The target is a DUF2750 domain-containing protein from Paenibacillaceae.

Target sequence: MFEECMDALGDNTRIYSLDESVRVIARLVFSFPFTNWGSIDWNSVERKIAIHDVDEIRKLDEFENENELLIIWDEMNLPVVESTLEKILNHFDDVEAVGFNTWIVNMEMNKLIEISHDGRITFGKYDGN

Starting antibody Fv, numbered sequentially along each chain: VH: QVQLQESGPGLVKPSETLSLTCTVSGFTILFYAFHWVRQAPGKGLEWLGVIQKLGKTNYNTPFTSRLTISVDTSKNQFSLKLSSVTAADTAVYYCAREDEYYFGHWGQGTLVTVSS VL: EIVLTQSPDFQSVTPKEKVTITCRASQSVGSYLHWYQQKPDQSPKLLIKHASTLESGIPSRFSGSGSGTDFTLTINSLEAEDAATYYCQQGYSDKSTFGQGTKLEIK

Predicted structure:
Amino acid sequence: MFEECMDALGDNTRIYSLDESVRVIARLVFSFPFTNWGSIDWNSVERKIAIHDVDEIRKLDEFENENELLIIWDEMNLPVVESTLEKILNHFDDVEAVGFNTWIVNMEMNKLIEISHDGRITFGKYDGN
Amino acid sequence: QVQLQESGPGLVKPSETLSLTCTVSGFTILFYAFHWVRQAPGKGLEWLGVIQKLGKTNYNTPFTSRLTISVDTSKNQFSLKLSSVTAADTAVYYCAREDEYYFGHWGQGTLVTVSS
Amino acid sequence: EIVLTQSPDFQSVTPKEKVTITCRASQSVGSYLHWYQQKPDQSPKLLIKHASTLESGIPSRFSGSGSGTDFTLTINSLEAEDAATYYCQQGYSDKSTFGQGTKLEIK
């Protein structure tokens, strides 16, 4: 699953070290209103959109000026991966197949897509700082 | 699928440190809160403490001076250390995952006996 | 510390009878009160979450009610396999606590 995803995203994909990945995941959990049970508390997020198919994400202006995005999986011993929105969306099935929950987040960590294990996809903007 | 399993020595000498590990599978430990609960033979359940999703701990008041809960993210494990044990610390020790403020997933428990 | 006091401590009961176990909290816990069943040599098993929500796979003869400080677990038609110790637990506080337990035995 992970190896197939890396092949699909291509050679320009940056794979973080495990130490860097832990720091990024900690930053993710700090930056968004996570529950203690592995998901975003969406009731705490005012600016959110339910996504019913990938093409709805392509129409969002919110990532227009974002060069690279972080892919973060809720899966044992997987690194954080850096890629572009275009590559992620072109290979969305490969990306979501890797882990239990998946988050796609911008470098400032104020916009994210949560891909839930039950198939729900939600885009949200959040600034807890 | 979530699974929790306690491991560690079954016998600990008085005044030494009791050390246990809970191995979690199915999910990364970083996103969840995990608890330790114990039960002395013939007695009720006693909550010991929690390690939350960012590593913040909170301990039951009688144990604050003796209890340490920690995480090893590379092994997807969290641990309990209880120092200066006595016979009163003999119990079955459980690890549990928090789900919406209740404990939906429990390990099988491990008996630790404190004896010379 | 939030103290949970269960009543009774022990009850010997006849099959098919209705059993009621209470849990009183020393201060309000809202609906963050949960019930567990424990049989000898087994881990606790969640029965009721958030005062009244039945956990998946638990028989419908179990029910829970209450809010704030006073909570009740009911077994409407006791079965022999329900002989166990029952615990309430509050998750309202950052320091969770359990009731002292209620042991049910079959007459």

Every structure here is a computed model of the complex, so the binding outcomes are predictions rather than measurements.

## Mutant 1

Heavy-chain Tyr32Phe and Ala33His alter neighbours in CDR-H1. Tyr32 lies against target Trp37 and Gly38 and hydrogen-bonds to Asp74, while Ala33 pairs backbone to backbone with target Asn36.

The mutant is predicted to bind worse, so the starting design remains the template. Its pose is uncertain, though losing the hydroxyl or crowding the backbone pairing could be responsible.

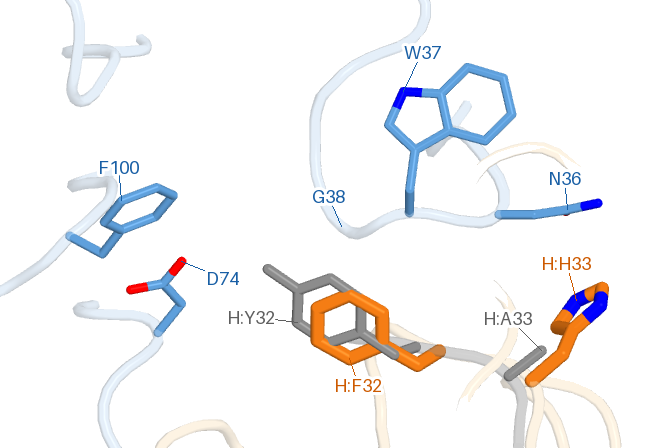
Heavy-chain Tyr32Phe and Ala33His near target Asn36, Trp37 and Asp74, with old side chains gray, new ones orange and target residues blue. The close-ups each come from a single predicted structure, whose polar contacts are dashed; the text goes by what most predictions agree on, which may be fewer bonds.

## Mutant 2

The heavy chain takes Gln52Lys, Asp99Tyr and Tyr101His. Gln52 grazes target Asn36, and Asp99 grazes target Trp37, on which Tyr101 rests.

Predicted binding is far better, and this becomes the template. Tyr99 joins His101 against target Trp37, Lys52 stays marginal, and heavy-chain Lys53 gains a backbone hydrogen bond to target Asn36. An aromatic ring probably suits the indole better than a carboxylate does, although no mutation is tested alone.

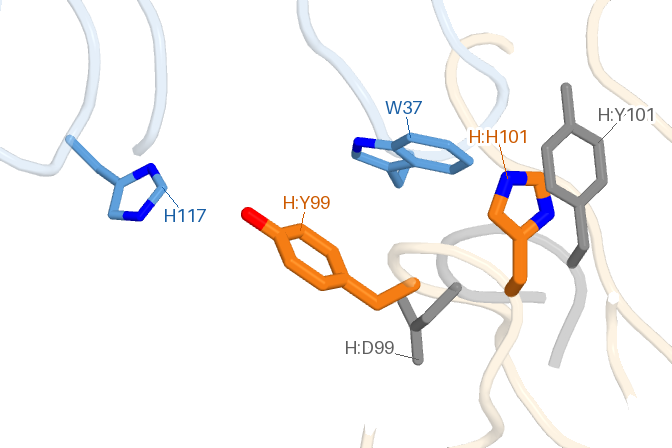
Heavy-chain Asp99Tyr and Tyr101His with target Trp37 and His117.

## Mutant 3

Heavy-chain Gly26Ser, Leu30Gly and Tyr99Leu come together. Gly26 skims target Asp74 through Met76, Leu30 meets target Ile25, and Tyr99 covers target Trp37.

The combination is predicted to be very damaging and is dropped. The antibody shifts, with Ser26 making a backbone hydrogen bond to target Asn77 and Leu99 meeting target Phe100, while heavy-chain Lys53 and Leu54 leave target Val29. Losing the packing at Ile25 and Trp37 may let the interface slide.

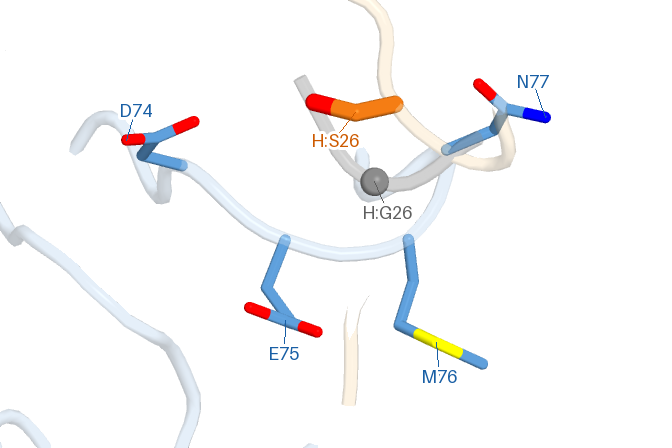
Heavy-chain Gly26Ser near target Asp74 through Asn77, with the old binder laid onto the new pose.

## Mutant 4

Heavy-chain Lys53Gln is paired with light-chain Gly30Ser. Lys53 runs along target Val29, Phe34, Thr35 and Asn36, with a backbone hydrogen bond to the last; Gly30 makes no lasting contact.

This pair is predicted to bind better and is carried forward. Gln53 keeps target Val29 and hydrogen-bonds to the Thr35 backbone, while heavy-chain Glu98 gains a hydrogen bond to target Asn36. This polar network is the likelier explanation, though the light-chain serine could help indirectly.

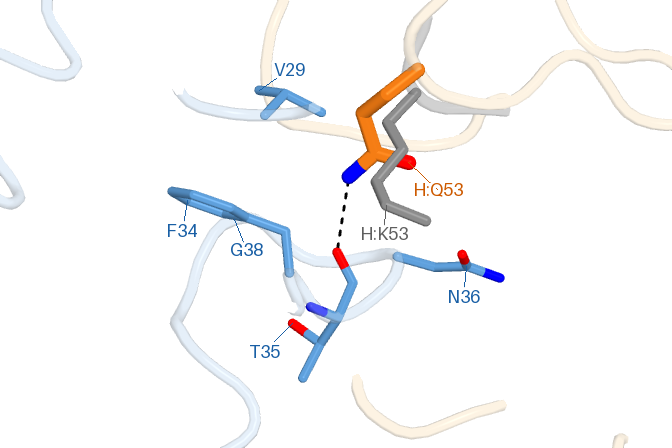
Heavy-chain Lys53Gln with target Val29, Phe34, Thr35 and Asn36.

## Mutant 5

In CDR-H3, the mutations are heavy-chain Tyr99Ser, His101Tyr and Gly104Glu. Tyr99 and His101 both lean on target Trp37, whereas Gly104 has no consistent partner.

Modelled binding is far worse, leaving the template unchanged. Tyr101 still contacts the tryptophan, but Ser99 hardly reaches it, which plausibly accounts for part of the loss. Glu104 finds no target contact.

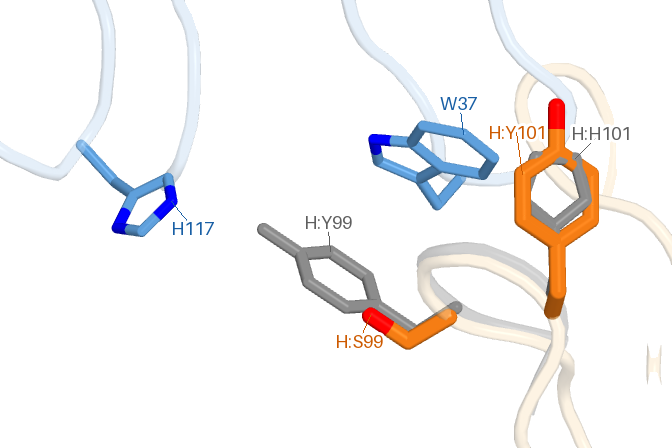
Heavy-chain Tyr99Ser and His101Tyr with target Trp37 and His117.

## Mutant 6

Next come heavy-chain Phe27Ile, Thr28Ile and Tyr99Asn. Phe27 brushes target Met76, Thr28 contacts target Glu75, and Tyr99 sits on target Trp37.

The set is predicted to be tolerated, with little net change, and is not adopted. Asn99 largely lets go of the tryptophan, but both isoleucines reach target Asp74, and Ile28 adds a backbone hydrogen bond to it. Gains in CDR-H1 may offset a loss in CDR-H3.

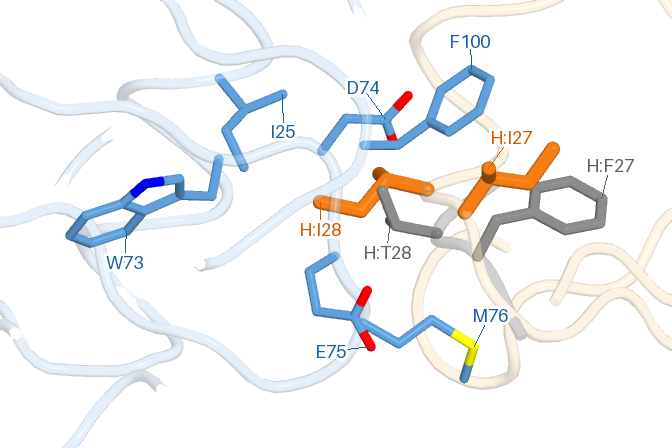
Heavy-chain Phe27Ile and Thr28Ile near target Asp74, Glu75 and Met76.

## Mutant 7

Heavy-chain Tyr32Met, Ala33Ser and Glu100Gln all face one target loop. Tyr32 and Glu100 touch its Trp37 and Ala33 pairs with its Asn36; Tyr32 also hydrogen-bonds to target Asp74.

The prediction is much worse binding, and the template stands. No reliable pose emerges to explain it. As in mutant 1, positions 32 and 33 change together, suggesting that at least one is sensitive.

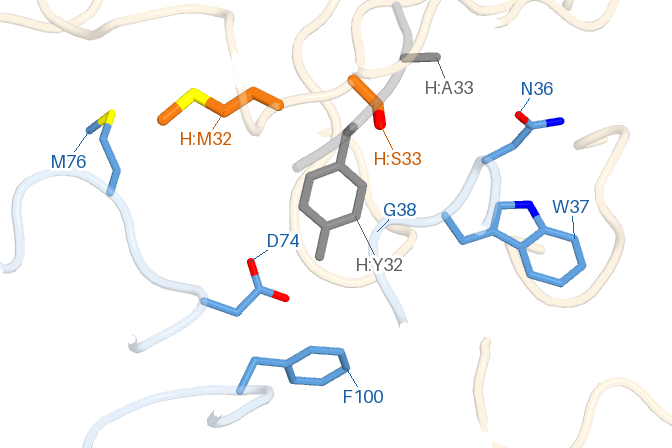
Heavy-chain Tyr32Met and Ala33Ser near target Asn36, Trp37, Gly38 and Asp74.

## Mutant 8

Heavy-chain Phe31Tyr accompanies Tyr32Asn. Phe31 nestles among target Ile25, Leu28, Val29, Phe34, Asp74 and Trp103, its backbone bonded to Gly38. Tyr32 bridges target Trp37 and Asp74.

These mutations are predicted to be highly damaging and are discarded. Tyr31 loses target Leu28, and Asn32 retains only target Trp37. Heavy-chain Arg97 gains a hydrogen bond to that tryptophan's backbone, apparently too little to offset a hydroxyl in a greasy pocket and the lost Asp74 bond.

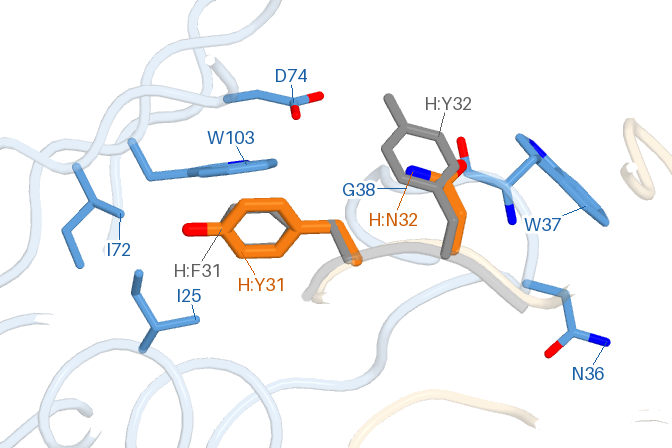
Heavy-chain Phe31Tyr and Tyr32Asn with target Ile25, Trp37, Asp74 and Trp103.

## Mutant 9

Here the heavy chain carries Phe27Trp and Gln53Leu. Phe27 only grazes target Met76, while Gln53 contacts target Val29 and hydrogen-bonds to the Thr35 backbone.

The mutant is predicted to bind far worse and is set aside. Trp27 reaches target Phe100, and Leu53 lies against target Val29, Phe34 and Asn36. Leucine cannot replace the amide's hydrogen bond, a possible cost, but the bulky tryptophan may also strain CDR-H1.

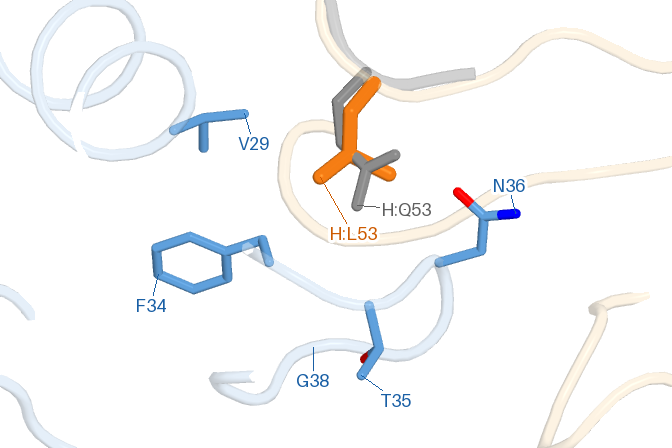
Heavy-chain Gln53Leu with target Val29, Phe34, Thr35 and Asn36.

## Mutant 10

Heavy-chain Phe31Tyr now comes with Tyr99Gln. Phe31 fills the target's hydrophobic pocket, and Tyr99 flanks target Trp37.

Computed binding is far worse, so neither is kept. Tyr31 holds its backbone bond but loses target Leu28 and Phe34, and Gln99 scarcely meets Trp37. Both Tyr31 mutants lose Leu28, hinting that the pocket accommodates the hydroxyl poorly, although neither isolates it.

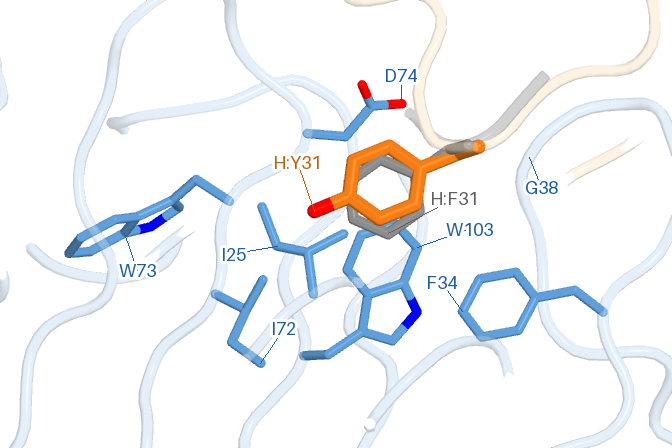
Heavy-chain Phe31Tyr among target Ile25, Phe34, Asp74 and Trp103.

## Mutant 11

The mutations are heavy-chain Gly26Glu and Glu98Met. Gly26 sits at the fringe of target Met76, and Glu98 hydrogen-bonds to target Asn36.

Together they are predicted to be damaging, and the template is retained. Glu26 merely brushes target Glu75 and Met76, as Met98 does Asn36 and Trp37. The missing hydrogen bond is a likely cost, perhaps compounded by placing an acid near target Glu75.

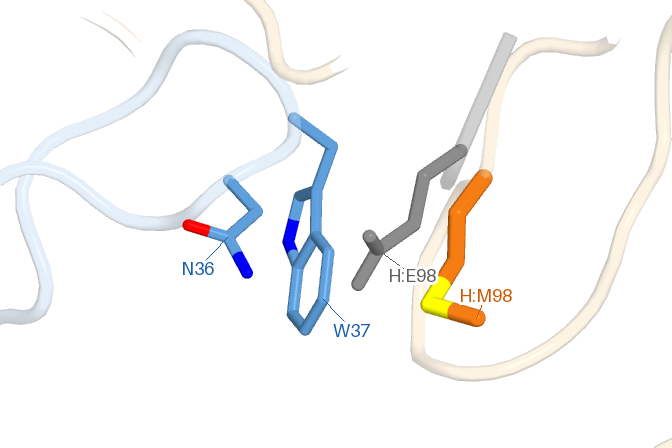
Heavy-chain Glu98Met with target Asn36 and Trp37.

## Mutant 12

Heavy-chain Tyr99Ser is combined with the light-chain reversion Ser30Gly. Tyr99 lies on target Trp37; Ser30 has no stable target contact.

This mutant is predicted to bind worse and goes no further. Ser99 makes only glancing contact with the tryptophan, and Gly30 remains unengaged. Lost aromatic packing is the simplest reading, though the reversion may contribute.

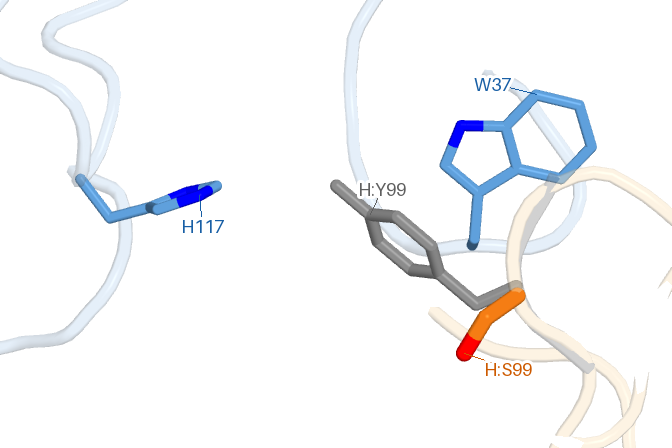
Heavy-chain Tyr99Ser with target Trp37 and His117.

## Mutant 13

Heavy-chain Leu54Trp and Glu100Asp change size while keeping character. Leu54 rests on a target helix at Ala26, Val29 and Phe30, and Glu100 on target Trp37.

The pair is predicted to be strongly damaging and is rejected. Both new residues keep the same partners, and heavy-chain Lys52 even gains contact with target Asn36, so the contacts do not explain the drop.

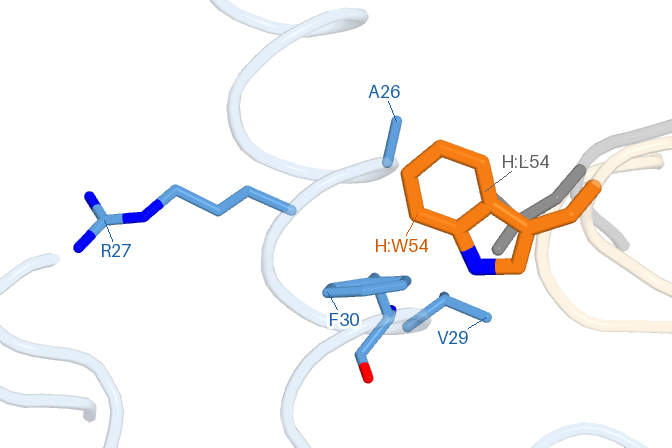
Heavy-chain Leu54Trp with target Ala26, Arg27, Val29 and Phe30.

## Mutant 14

Heavy-chain Tyr99Ser and His101Tyr replace two rings that contact target Trp37, this time leaving heavy-chain Gly104 alone.

Predicted binding is worse, and the template holds. Tyr101 maintains the contact while Ser99 nearly loses it. The penalty is smaller than in mutant 5, suggesting that Gly104Glu carries its own cost there, perhaps through loop shape.

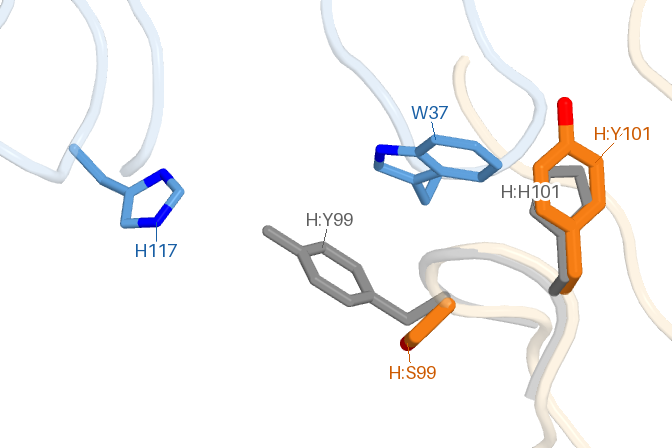
Heavy-chain Tyr99Ser and His101Tyr beside target Trp37 and His117.

## Mutant 15

Heavy-chain Asn58Asp in CDR-H2 joins light-chain Tyr32Leu in CDR-L1. Neither original residue touches the target consistently.

The change is predicted to be advantageous and gives the new template. Neither replacement engages the target, so direct contacts offer no explanation; an effect on charge or loop support is conceivable.

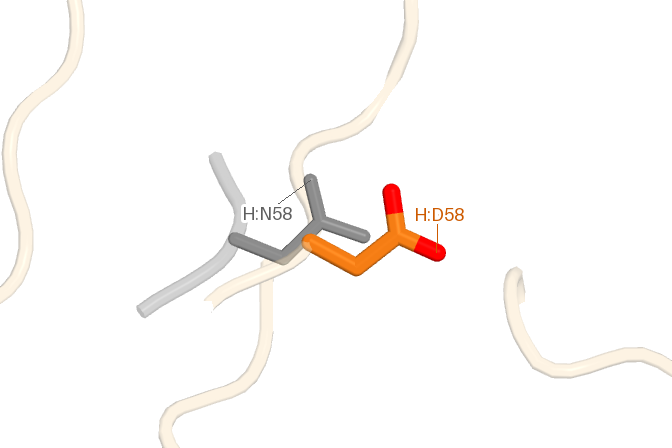
Heavy-chain Asn58Asp, with no target residue close enough to draw.

## Mutant 16

Heavy-chain Gly26Val and Phe31Val put valines into CDR-H1. Gly26 skims target Met76, and Phe31 occupies the pocket lined by target Ile25, Leu28 and Trp103.

The mutant is predicted to bind far worse and is not kept. Val26 gains a backbone hydrogen bond with target Met76. Val31 preserves its bond to target Gly38 but loses Ile25, Leu28 and Asp74, probably leaving the pocket underfilled.

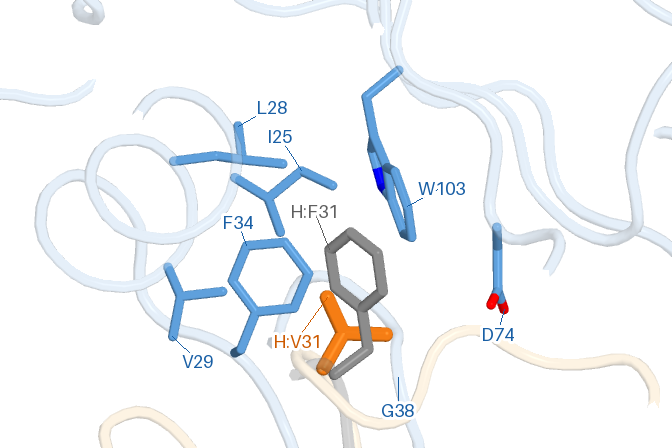
Heavy-chain Phe31Val among target Ile25, Leu28, Val29, Phe34 and Trp103.

## What the predictions favor

The best design is mutant 15, predicted to bind far better than the start, with a confidently modelled interface. It carries heavy-chain Gln52Lys, Lys53Gln, Asn58Asp, Asp99Tyr and Tyr101His, plus light-chain Gly30Ser and Tyr32Leu.

Final sequence: VH: QVQLQESGPGLVKPSETLSLTCTVSGFTILFYAFHWVRQAPGKGLEWLGVIKQLGKTDYNTPFTSRLTISVDTSKNQFSLKLSSVTAADTAVYYCAREYEHYFGHWGQGTLVTVSS VL: EIVLTQSPDFQSVTPKEKVTITCRASQSVSSLLHWYQQKPDQSPKLLIKHASTLESGIPSRFSGSGSGTDFTLTINSLEAEDAATYYCQQGYSDKSTFGQGTKLEIK

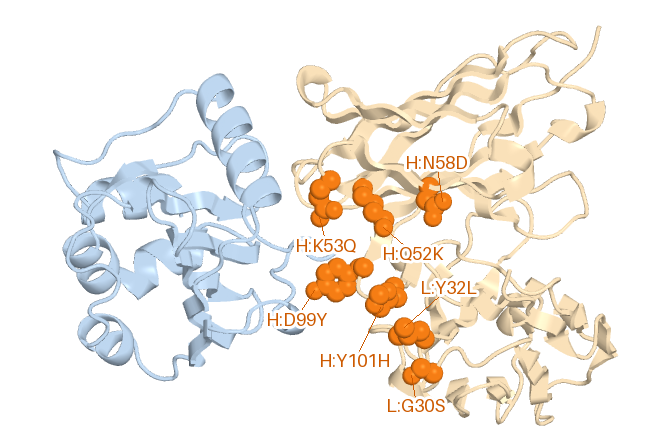
The final complex, with the target pale blue, the binder pale orange and side chains that differ from the start as orange spheres.

The heavy chain carries the interface. Since mutations always come in groups, the preferences at individual positions are inferences. In CDR-H1, the predictions favor Leu30 on target Ile25, Phe31 filling the hydrophobic pocket, Tyr32 offering its hydroxyl to target Asp74, and a small Ala33 pairing with target Asn36.

In CDR-H2, they favor the Gln53 amide bonding to the target Thr35 backbone, Lys52 beside target Asn36, and a medium-sized hydrophobe, Leu54, on target Val29 and Phe30. In CDR-H3, they favor Glu98 hydrogen-bonding to target Asn36, with Tyr99, Glu100 and His101 gathered around target Trp37.

The heavy-chain changes to avoid are shrinking or hydroxylating Phe31, replacing Tyr32, putting hydrophobes at 53 or 98, and possibly enlarging Leu54 or Gly104. Giving up the ring at 99 is predicted to be tolerated only alongside the isoleucines at 27 and 28, so it is best kept against target Trp37.